Nanobody mutations at a surface of ribosomal RNA large subunit methyltransferase H

The surface covered by this nanobody (VHH) was formed by helices and a neighbouring loop of ribosomal RNA large subunit methyltransferase H from Epsilonproteobacteria. It combined leucine, alanine and proline with polar residues and an arginine. All structures here were computed rather than measured, as was every verdict on whether a mutation strengthened binding, weakened it or left it alone.

Target sequence: MQINIYSIAKKDAKYQALLEELCMQCKQFGVEIKILNLLPQAVLKAQKISSAKAQQSYTQTFLPYIALPTALNLILHPTGHNYDSQSFAKLIESQHIVQFFIGGAFGFEESFVRLGKSVSLSAMTFNHKIAKLVLCEQIYRALSILHSHPYHK

Starting nanobody: QWQLVESGGGLVQAGGSLRLSCTASGFTFTDYIMGWYRQTAGNEREWVAFIYDDGIAFYADSVKGRFTISRDNAKNTVYLQMNSLKPEDTAVYYCAAMIIQSRLRPGEPLAYWGQGTPVTVSS

Structure prediction before any mutation:
Amino acid sequence: MQINIYSIAKKDAKYQALLEELCMQCKQFGVEIKILNLLPQAVLKAQKISSAKAQQSYTQTFLPYIALPTALNLILHPTGHNYDSQSFAKLIESQHIVQFFIGGAFGFEESFVRLGKSVSLSAMTFNHKIAKLVLCEQIYRALSILHSHPYHK
Amino acid sequence: QWQLVESGGGLVQAGGSLRLSCTASGFTFTDYIMGWYRQTAGNEREWVAFIYDDGIAFYADSVKGRFTISRDNAKNTVYLQMNSLKPEDTAVYYCAAMIIQSRLRPGEPLAYWGQGTPVTVSS
């Protein structure tokens, strides 16, 4: 299984060691996690104009990646489906490619959200750095469930 | 038995136009996002455009303003109008259907693919 995590963000070292540890732990299950932080100049410019322009720039940035019909495309969204650990594990079970999309500060436009399946990590709001870390931990937990590993109790 | 049958490919000079068609059967057409992808030898398939059941469309930057995707839900058909063709548009063009807003189950296909229709744009 290949898992790709795309985010509208600068590269950040603050949680990098924890992210790398979680990614390494997933390799024991035959799963590779790739994390790509995208902040092209067009996004930076659009964010200074309006929330609508910012959202459009996130769409344009992610279109080449989400346009992969062989992938399960999961969009992190506040109104997305909130899975428990068992149902999240079942969501990604037996997938060859799973892709997660984390928007910038202004969120996603509706036309982008319709390109994939909306997922919410929590009813609470997280910053993007914490959300990415939570996502990686939940992926590891889901894989542990699927492989009967004692991490999930 | 599902099918996706592409047609309308061929040889055209640079600056010319072609219209591709893809007719679907064996599934509920309006449950699917329809799309066009293209592939050159030795490369991965490149996304070109897709269109929702209600006609909202997205385009790759390389074709924006030159290509138009449309669909006729009564005929289970998606079209790609290709104008101002360039030699770099030369590829095999594939029709694809991707399920809208479904819960995916393990083992179910995410997409259906056509067999492809070759397009050659000569300089």

Numbering runs sequentially along each chain and follows no antibody scheme. At the start, the nanobody's CDR2 loop laid Phe50, Tyr52 and Phe58 across a helical patch that included target Leu63, Ala67 and Leu115, while its Asp53 and Asp54 formed salt bridges with target Arg114. Framework and CDR3 residues gathered around target Pro69. Each mutant was built on and compared with the reference, the best design up to that point.

M98L+I100P, in CDR3, came out ahead of the starting design in the prediction and became the reference. Met98 had rested against target Pro69, whereas Leu98 had no lasting contact, and binder Ala111 also eased away from Pro69. Pro100 grazed target Arg114, where Ile100 had had no stable partner. These contacts did not explain the gain, although proline may have stiffened the loop in a useful shape.

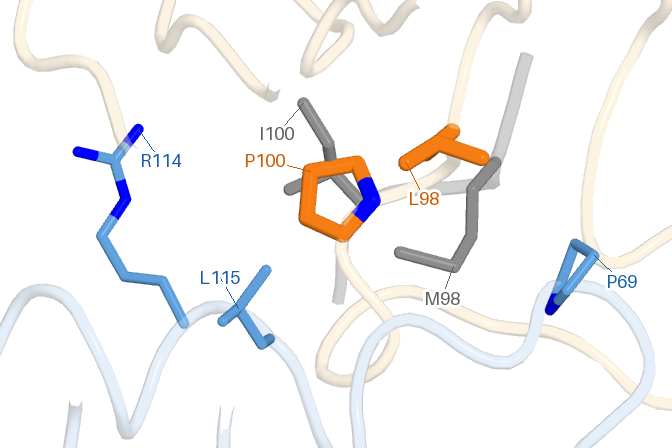
M98L+I100P near target Pro69, Arg114 and Leu115, with old side chains in gray, new ones in orange and target residues in blue. These views use one predicted model apiece and draw its polar contacts as dashes; the discussion ignores those that don't recur across predictions.

F58I was a poorer predicted binder. The phenylalanine ring had lain against target Thr59, Leu63 and Ser111, but isoleucine only brushed Leu63 and Leu115. The shorter, branched side chain probably could not span this helical patch.

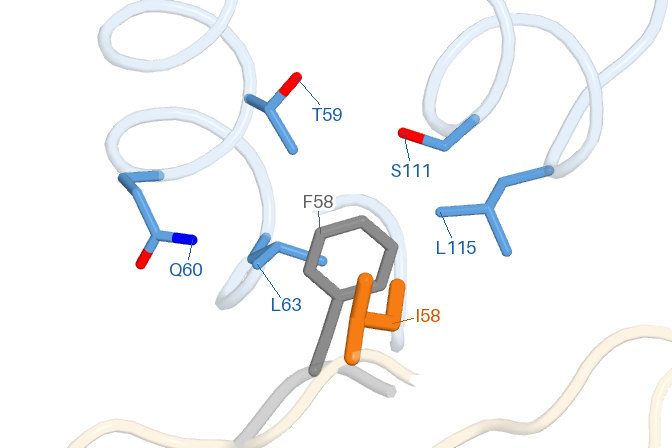
F58I with target Thr59, Leu63, Ser111 and Leu115.

D53E+P100S was predicted to be severely damaging. Glu53 kept the salt bridge to target Arg114, and Ser100 touched that arginine as lightly as proline had, so the contacts offered no explanation. A longer acid or a more flexible CDR3 could have been responsible.

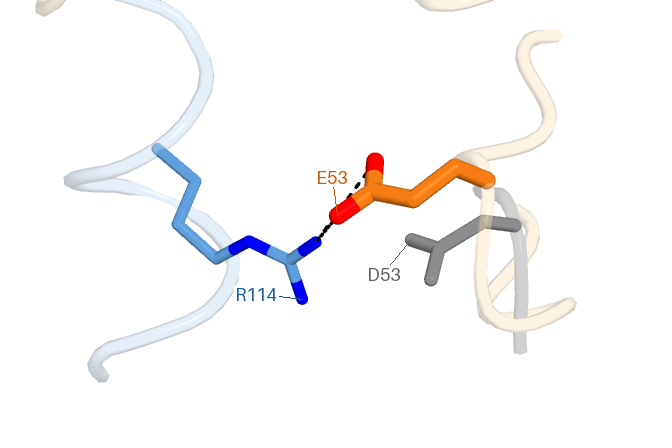
D53E beside target Arg114.

Q101D came out behind in the prediction. In the reference, Gln101 of CDR3 hydrogen-bonded to the backbone of target Ala71 and Asn73 and nestled among Leu72, Asn73, Leu115 and Gly116. Aspartate exchanged all this for a salt bridge with target Lys117, while binder Ile33 gained contact with target Arg114. The charge pair apparently could not replace an amide able to reach the backbone and donate hydrogen bonds.

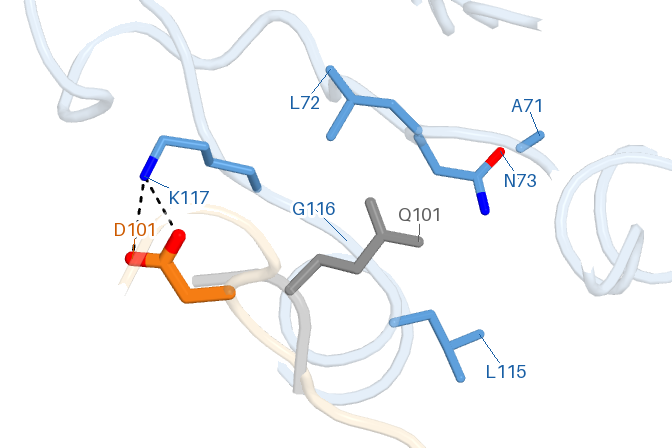
Q101D with target Ala71, Leu72, Asn73 and Lys117.

The prediction for I33F+L104T was deleterious. In CDR1, Phe33 leaned on target Arg114, whereas Ile33 had skimmed Leu115. Thr104 lost the faint contact of Leu104 with target Leu72 and Lys117, and binder Gln101 gained a backbone hydrogen bond to that lysine. The added contacts brought no net benefit, and neither mutation could be blamed alone.

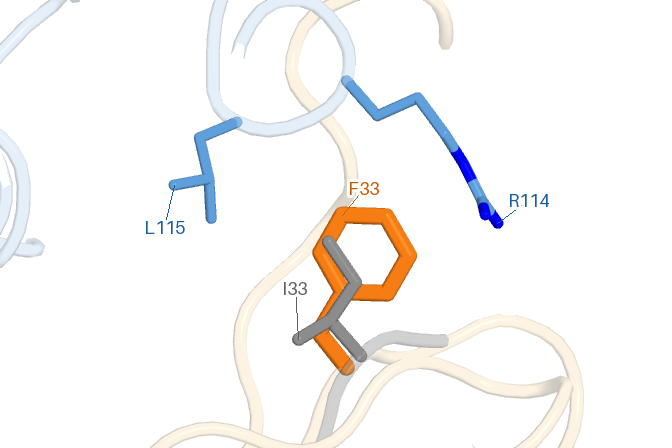
I33F beside target Arg114 and Leu115.

Q101L was predicted to be damaging. Leucine lay against target Gly116 and Lys117, and binder Ile33 again met target Arg114, but the hydrogen bonds to Ala71 and Asn73 were gone. Since leucine is close to glutamine in bulk, the result suggested that the polar amide mattered here.

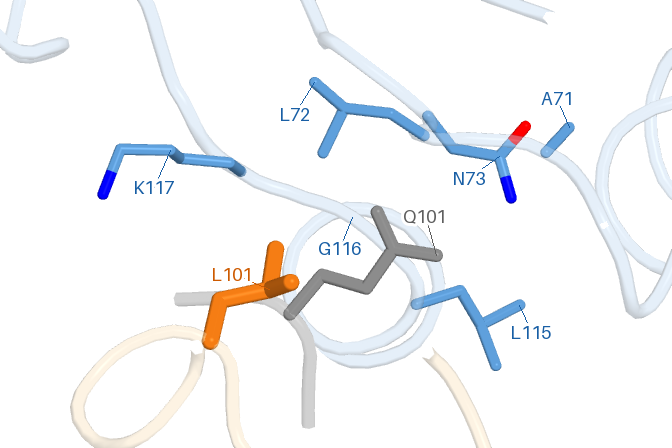
Q101L with target Ala71, Asn73, Gly116 and Lys117.

F58E+P100E made a poorer predicted binder. Glu58 hydrogen-bonded to target Gln60 and still met Leu63, but it gave up Thr59 and Ser111 and sat near the like-charged Glu109. Glu100 turned a glancing contact with target Arg114 into a salt bridge. Repulsion, or the loss of the aromatic ring or the proline, may have outweighed the new polar interactions.

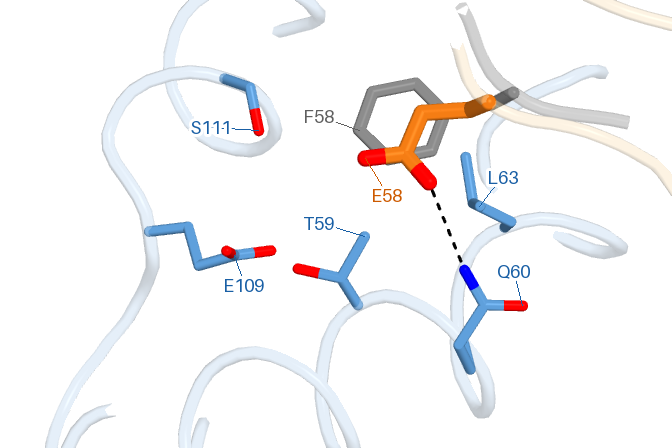
F58E with target Thr59, Gln60, Leu63, Glu109 and Ser111.

Y52R fell behind the reference in the prediction. Like tyrosine, arginine hydrogen-bonded to the backbone of target Ser111 and lay against Arg114, but it brought a positive charge next to that of Arg114. Binder Phe50 also lost its hold on target Leu115. Charge repulsion was a plausible cause.

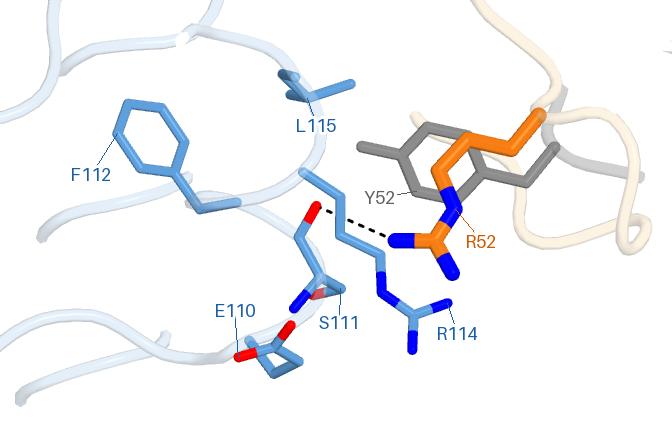
Y52R with target Ser111, Arg114 and Leu115.

T28I+R105K was predicted to be neutral and was not carried forward. Neither position engaged the target consistently before or after mutation, which fitted the lack of effect.

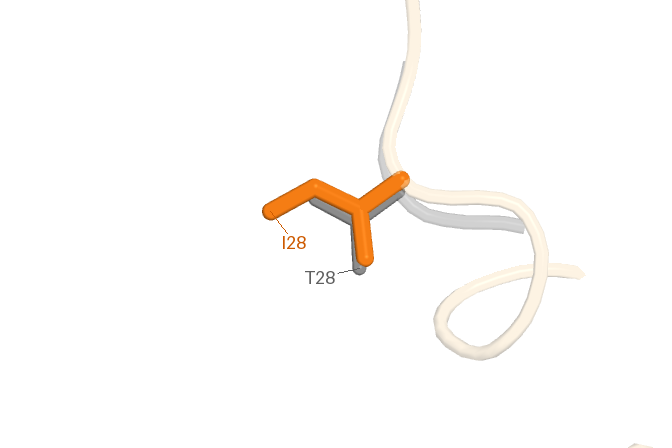
T28I, with no target residue near enough to be drawn.

P100W+Q101K came out far behind in the prediction. Trp100 pressed on target Arg114 more fully than proline had, and binder Ile33 settled against target Leu115. Lys101, however, only skirted target Arg114, Gly116 and Lys117, with none of the glutamine's backbone hydrogen bonds. That loss agreed with the other Gln101 mutants, though removing the proline may have added to it.

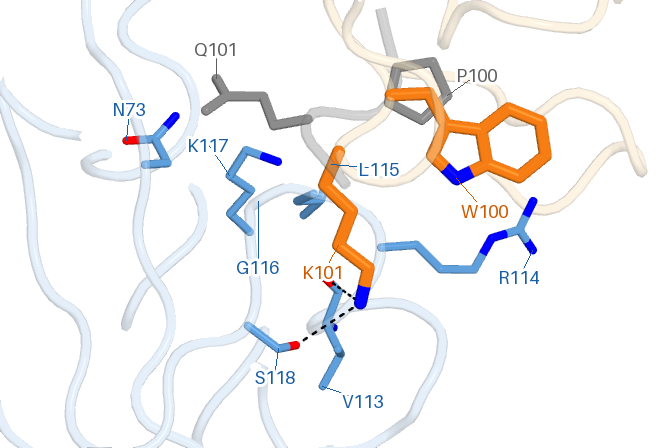
P100W+Q101K with target Asn73, Arg114, Leu115, Gly116 and Lys117.

S102V was predicted to be deleterious. Serine and valine both made only marginal contact with target Gly116 and Lys117, leaving the result unexplained. A branched, nonpolar side chain may have suited this part of CDR3 less well.

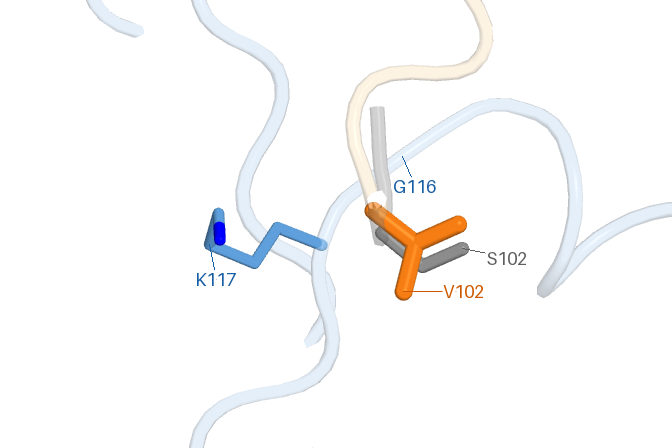
S102V beside target Gly116 and Lys117.

L110Y was tolerated in the prediction, with no clear gain, so the reference stayed. Leu110 had covered target Thr70 and Ala71. Tyrosine extended that coverage to Pro69 and Leu72 and hydrogen-bonded to target Gln95. There was evidently room for a larger side chain, but the wider footprint did not improve predicted binding.

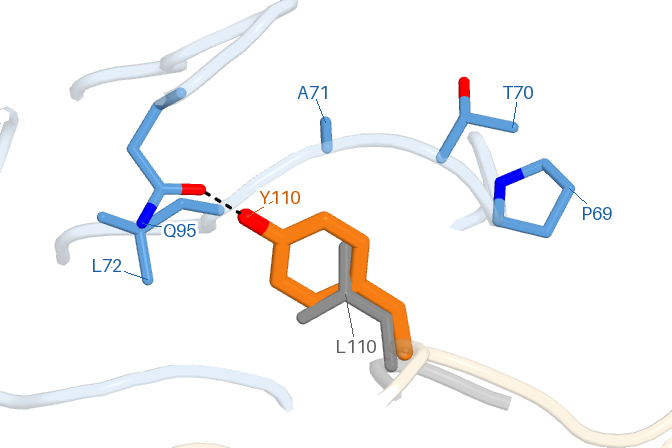
L110Y with target Pro69, Thr70, Ala71, Leu72 and Gln95.

With D53T, the nanobody was a poorer predicted binder. The salt bridge to target Arg114 disappeared, and threonine found no other partner. Either losing touch with the arginine or placing a β-branched residue in the CDR2 loop could have accounted for the decline.

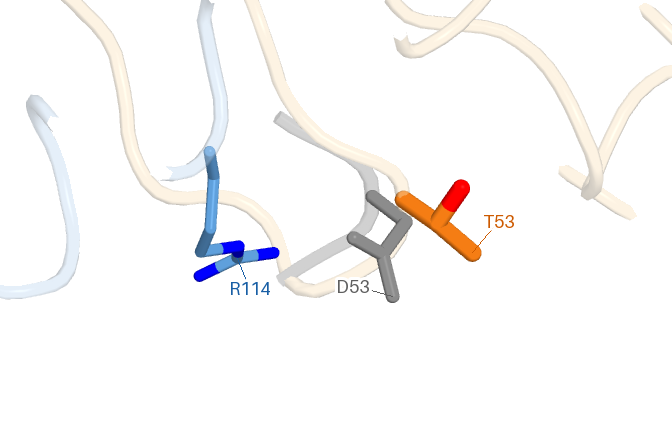
D53T near target Arg114.

L104N+A111L was predicted to be strongly deleterious. Asn104 dropped the light contacts with target Leu72 and Lys117, while Leu111 bore more firmly on target Pro69 than alanine had. Binder Asp61 gained a hydrogen bond to target Gln60, but binder Leu110 came away from target Thr70 and Ala71. The bulkier residue at 111 may have displaced its neighbour, although the mutations were not tested separately.

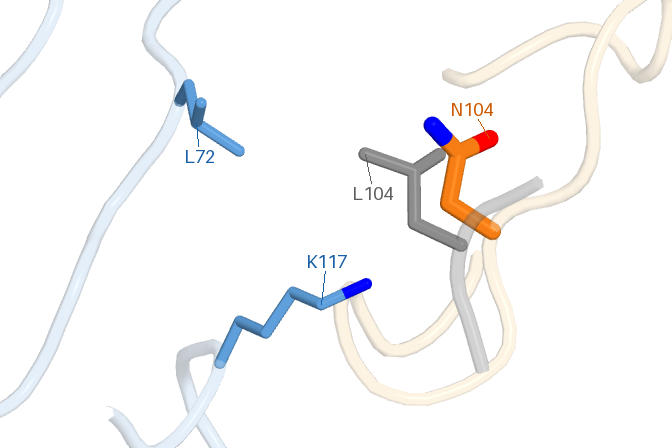
L104N near target Leu72 and Lys117.

Y52F was predicted to be advantageous and joined M98L+I100P in the reference. Removing the hydroxyl ended the hydrogen bond and packing with target Ser111. The ring now rested on target Leu115 as well as Arg114, and binder Phe58 also reached Leu115. Closer nonpolar packing around that leucine was apparently worth more than the hydrogen bond.

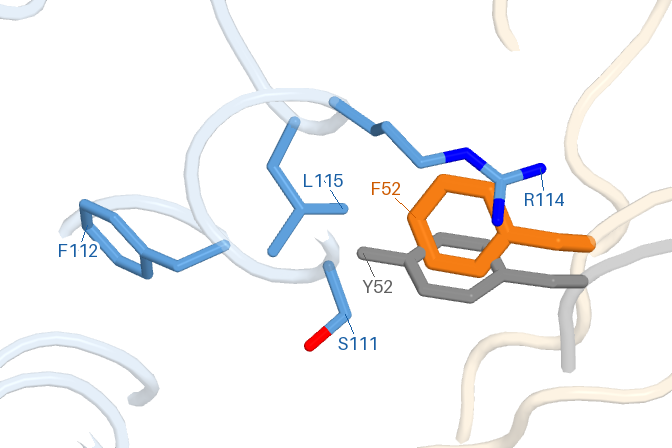
Y52F with target Ser111, Phe112, Arg114 and Leu115.

F52W+D53W was a much poorer predicted binder than the new reference. Trp52 restored the hydrogen bond to the target Ser111 backbone and kept Leu115 but left Arg114. Trp53 lay against that arginine, which lost its salt bridges to binder positions 53 and 54. Binder Phe50 parted from target Leu115, and binder Phe58 from target Ser111. Binder Ile33 and Gln101 gained contact with Leu115, and Gln101 formed a main-chain hydrogen bond with Arg114, without making up the deficit. The adjacent indoles probably crowded CDR2.

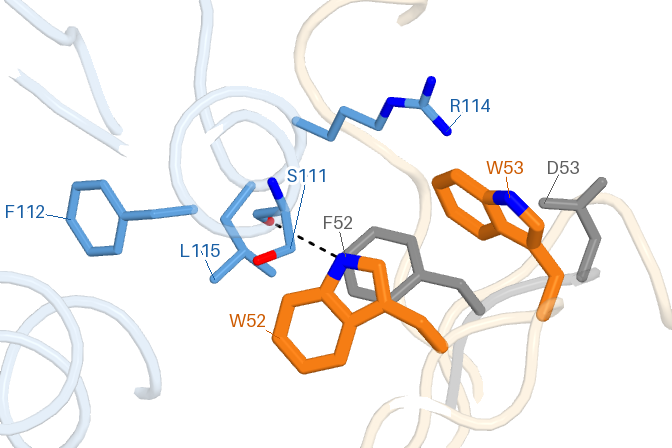
F52W+D53W with target Ser111, Phe112, Arg114 and Leu115.

D53N came out about level in the prediction, and Asp53 was retained. Asparagine gave up the salt bridge and stayed only loosely in touch with target Arg114. Set beside D53T, this suggested that an aspartate-like shape mattered more than charge here, perhaps because binder Asp54 could still pair with the arginine.

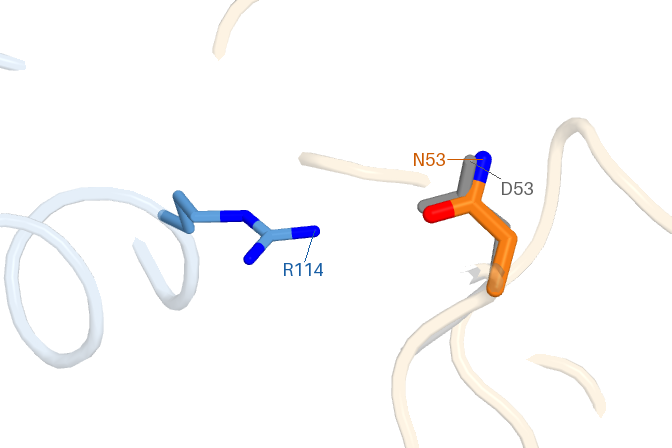
D53N near target Arg114.

F52L+I99P was predicted to be beneficial and became the reference. Leu52 stayed against target Arg114 but no longer reached Leu115, and position 99 had no persistent target contact as either isoleucine or proline. Binder Ile33 closed onto target Leu115 and binder Ile56 onto target Ser111, while Gln101 lost its packing against target Asn73 but kept its hydrogen bonds. A smaller residue at 52 may have let its neighbours approach, or the added proline may have steadied CDR3.

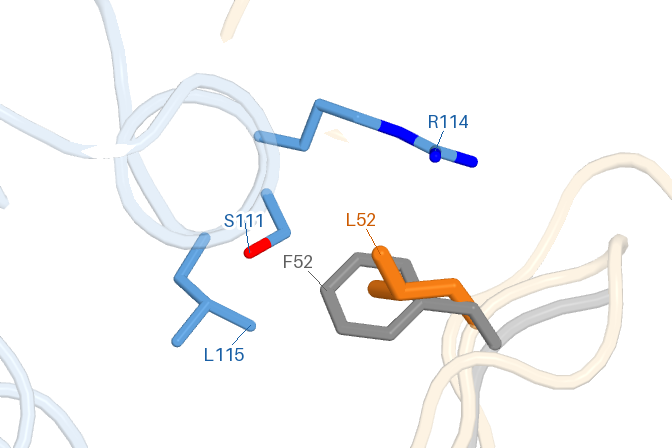
F52L with target Ser111, Arg114 and Leu115.

That mutant was the best design overall. It carried Y52L+M98L+I99P+I100P relative to the start, was a far better predicted binder, and had a confidently modelled interface.

Final nanobody: QWQLVESGGGLVQAGGSLRLSCTASGFTFTDYIMGWYRQTAGNEREWVAFILDDGIAFYADSVKGRFTISRDNAKNTVYLQMNSLKPEDTAVYYCAALPPQSRLRPGEPLAYWGQGTPVTVSS

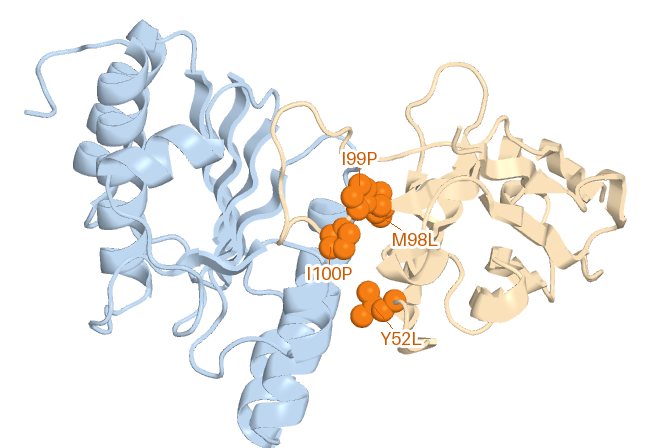
The final complex, with the target in pale blue, the nanobody in pale orange and side chains that differ from the start as orange spheres.

Taken together, the predictions favored a binder that covered target Leu63, Ala67 and Leu115 with nonpolar side chains, supplied here by Ile33, Trp47, Phe50 and Phe58, with the ring at 58 preferred to isoleucine. Binder Tyr37, Trp113 and a leucine or tyrosine at 110 covered the target loop from Pro69 to Ala71. Beside target Arg114, they favored a moderately sized nonpolar residue at 52 and aspartate or asparagine at 53, with Asp54 providing a salt bridge. In CDR3, they favored glutamine at 101 to bond with the target backbone, and serine over valine at 102. Prolines at 99 and 100 belonged to the favored design, though each arrived with another mutation.

The predictions argued against a positive charge at 52, threonine at 53, paired tryptophans at 52 and 53, and the L104N+A111L combination. They also disfavored giving up Phe58 or Gln101, even in mutants that gained a salt bridge.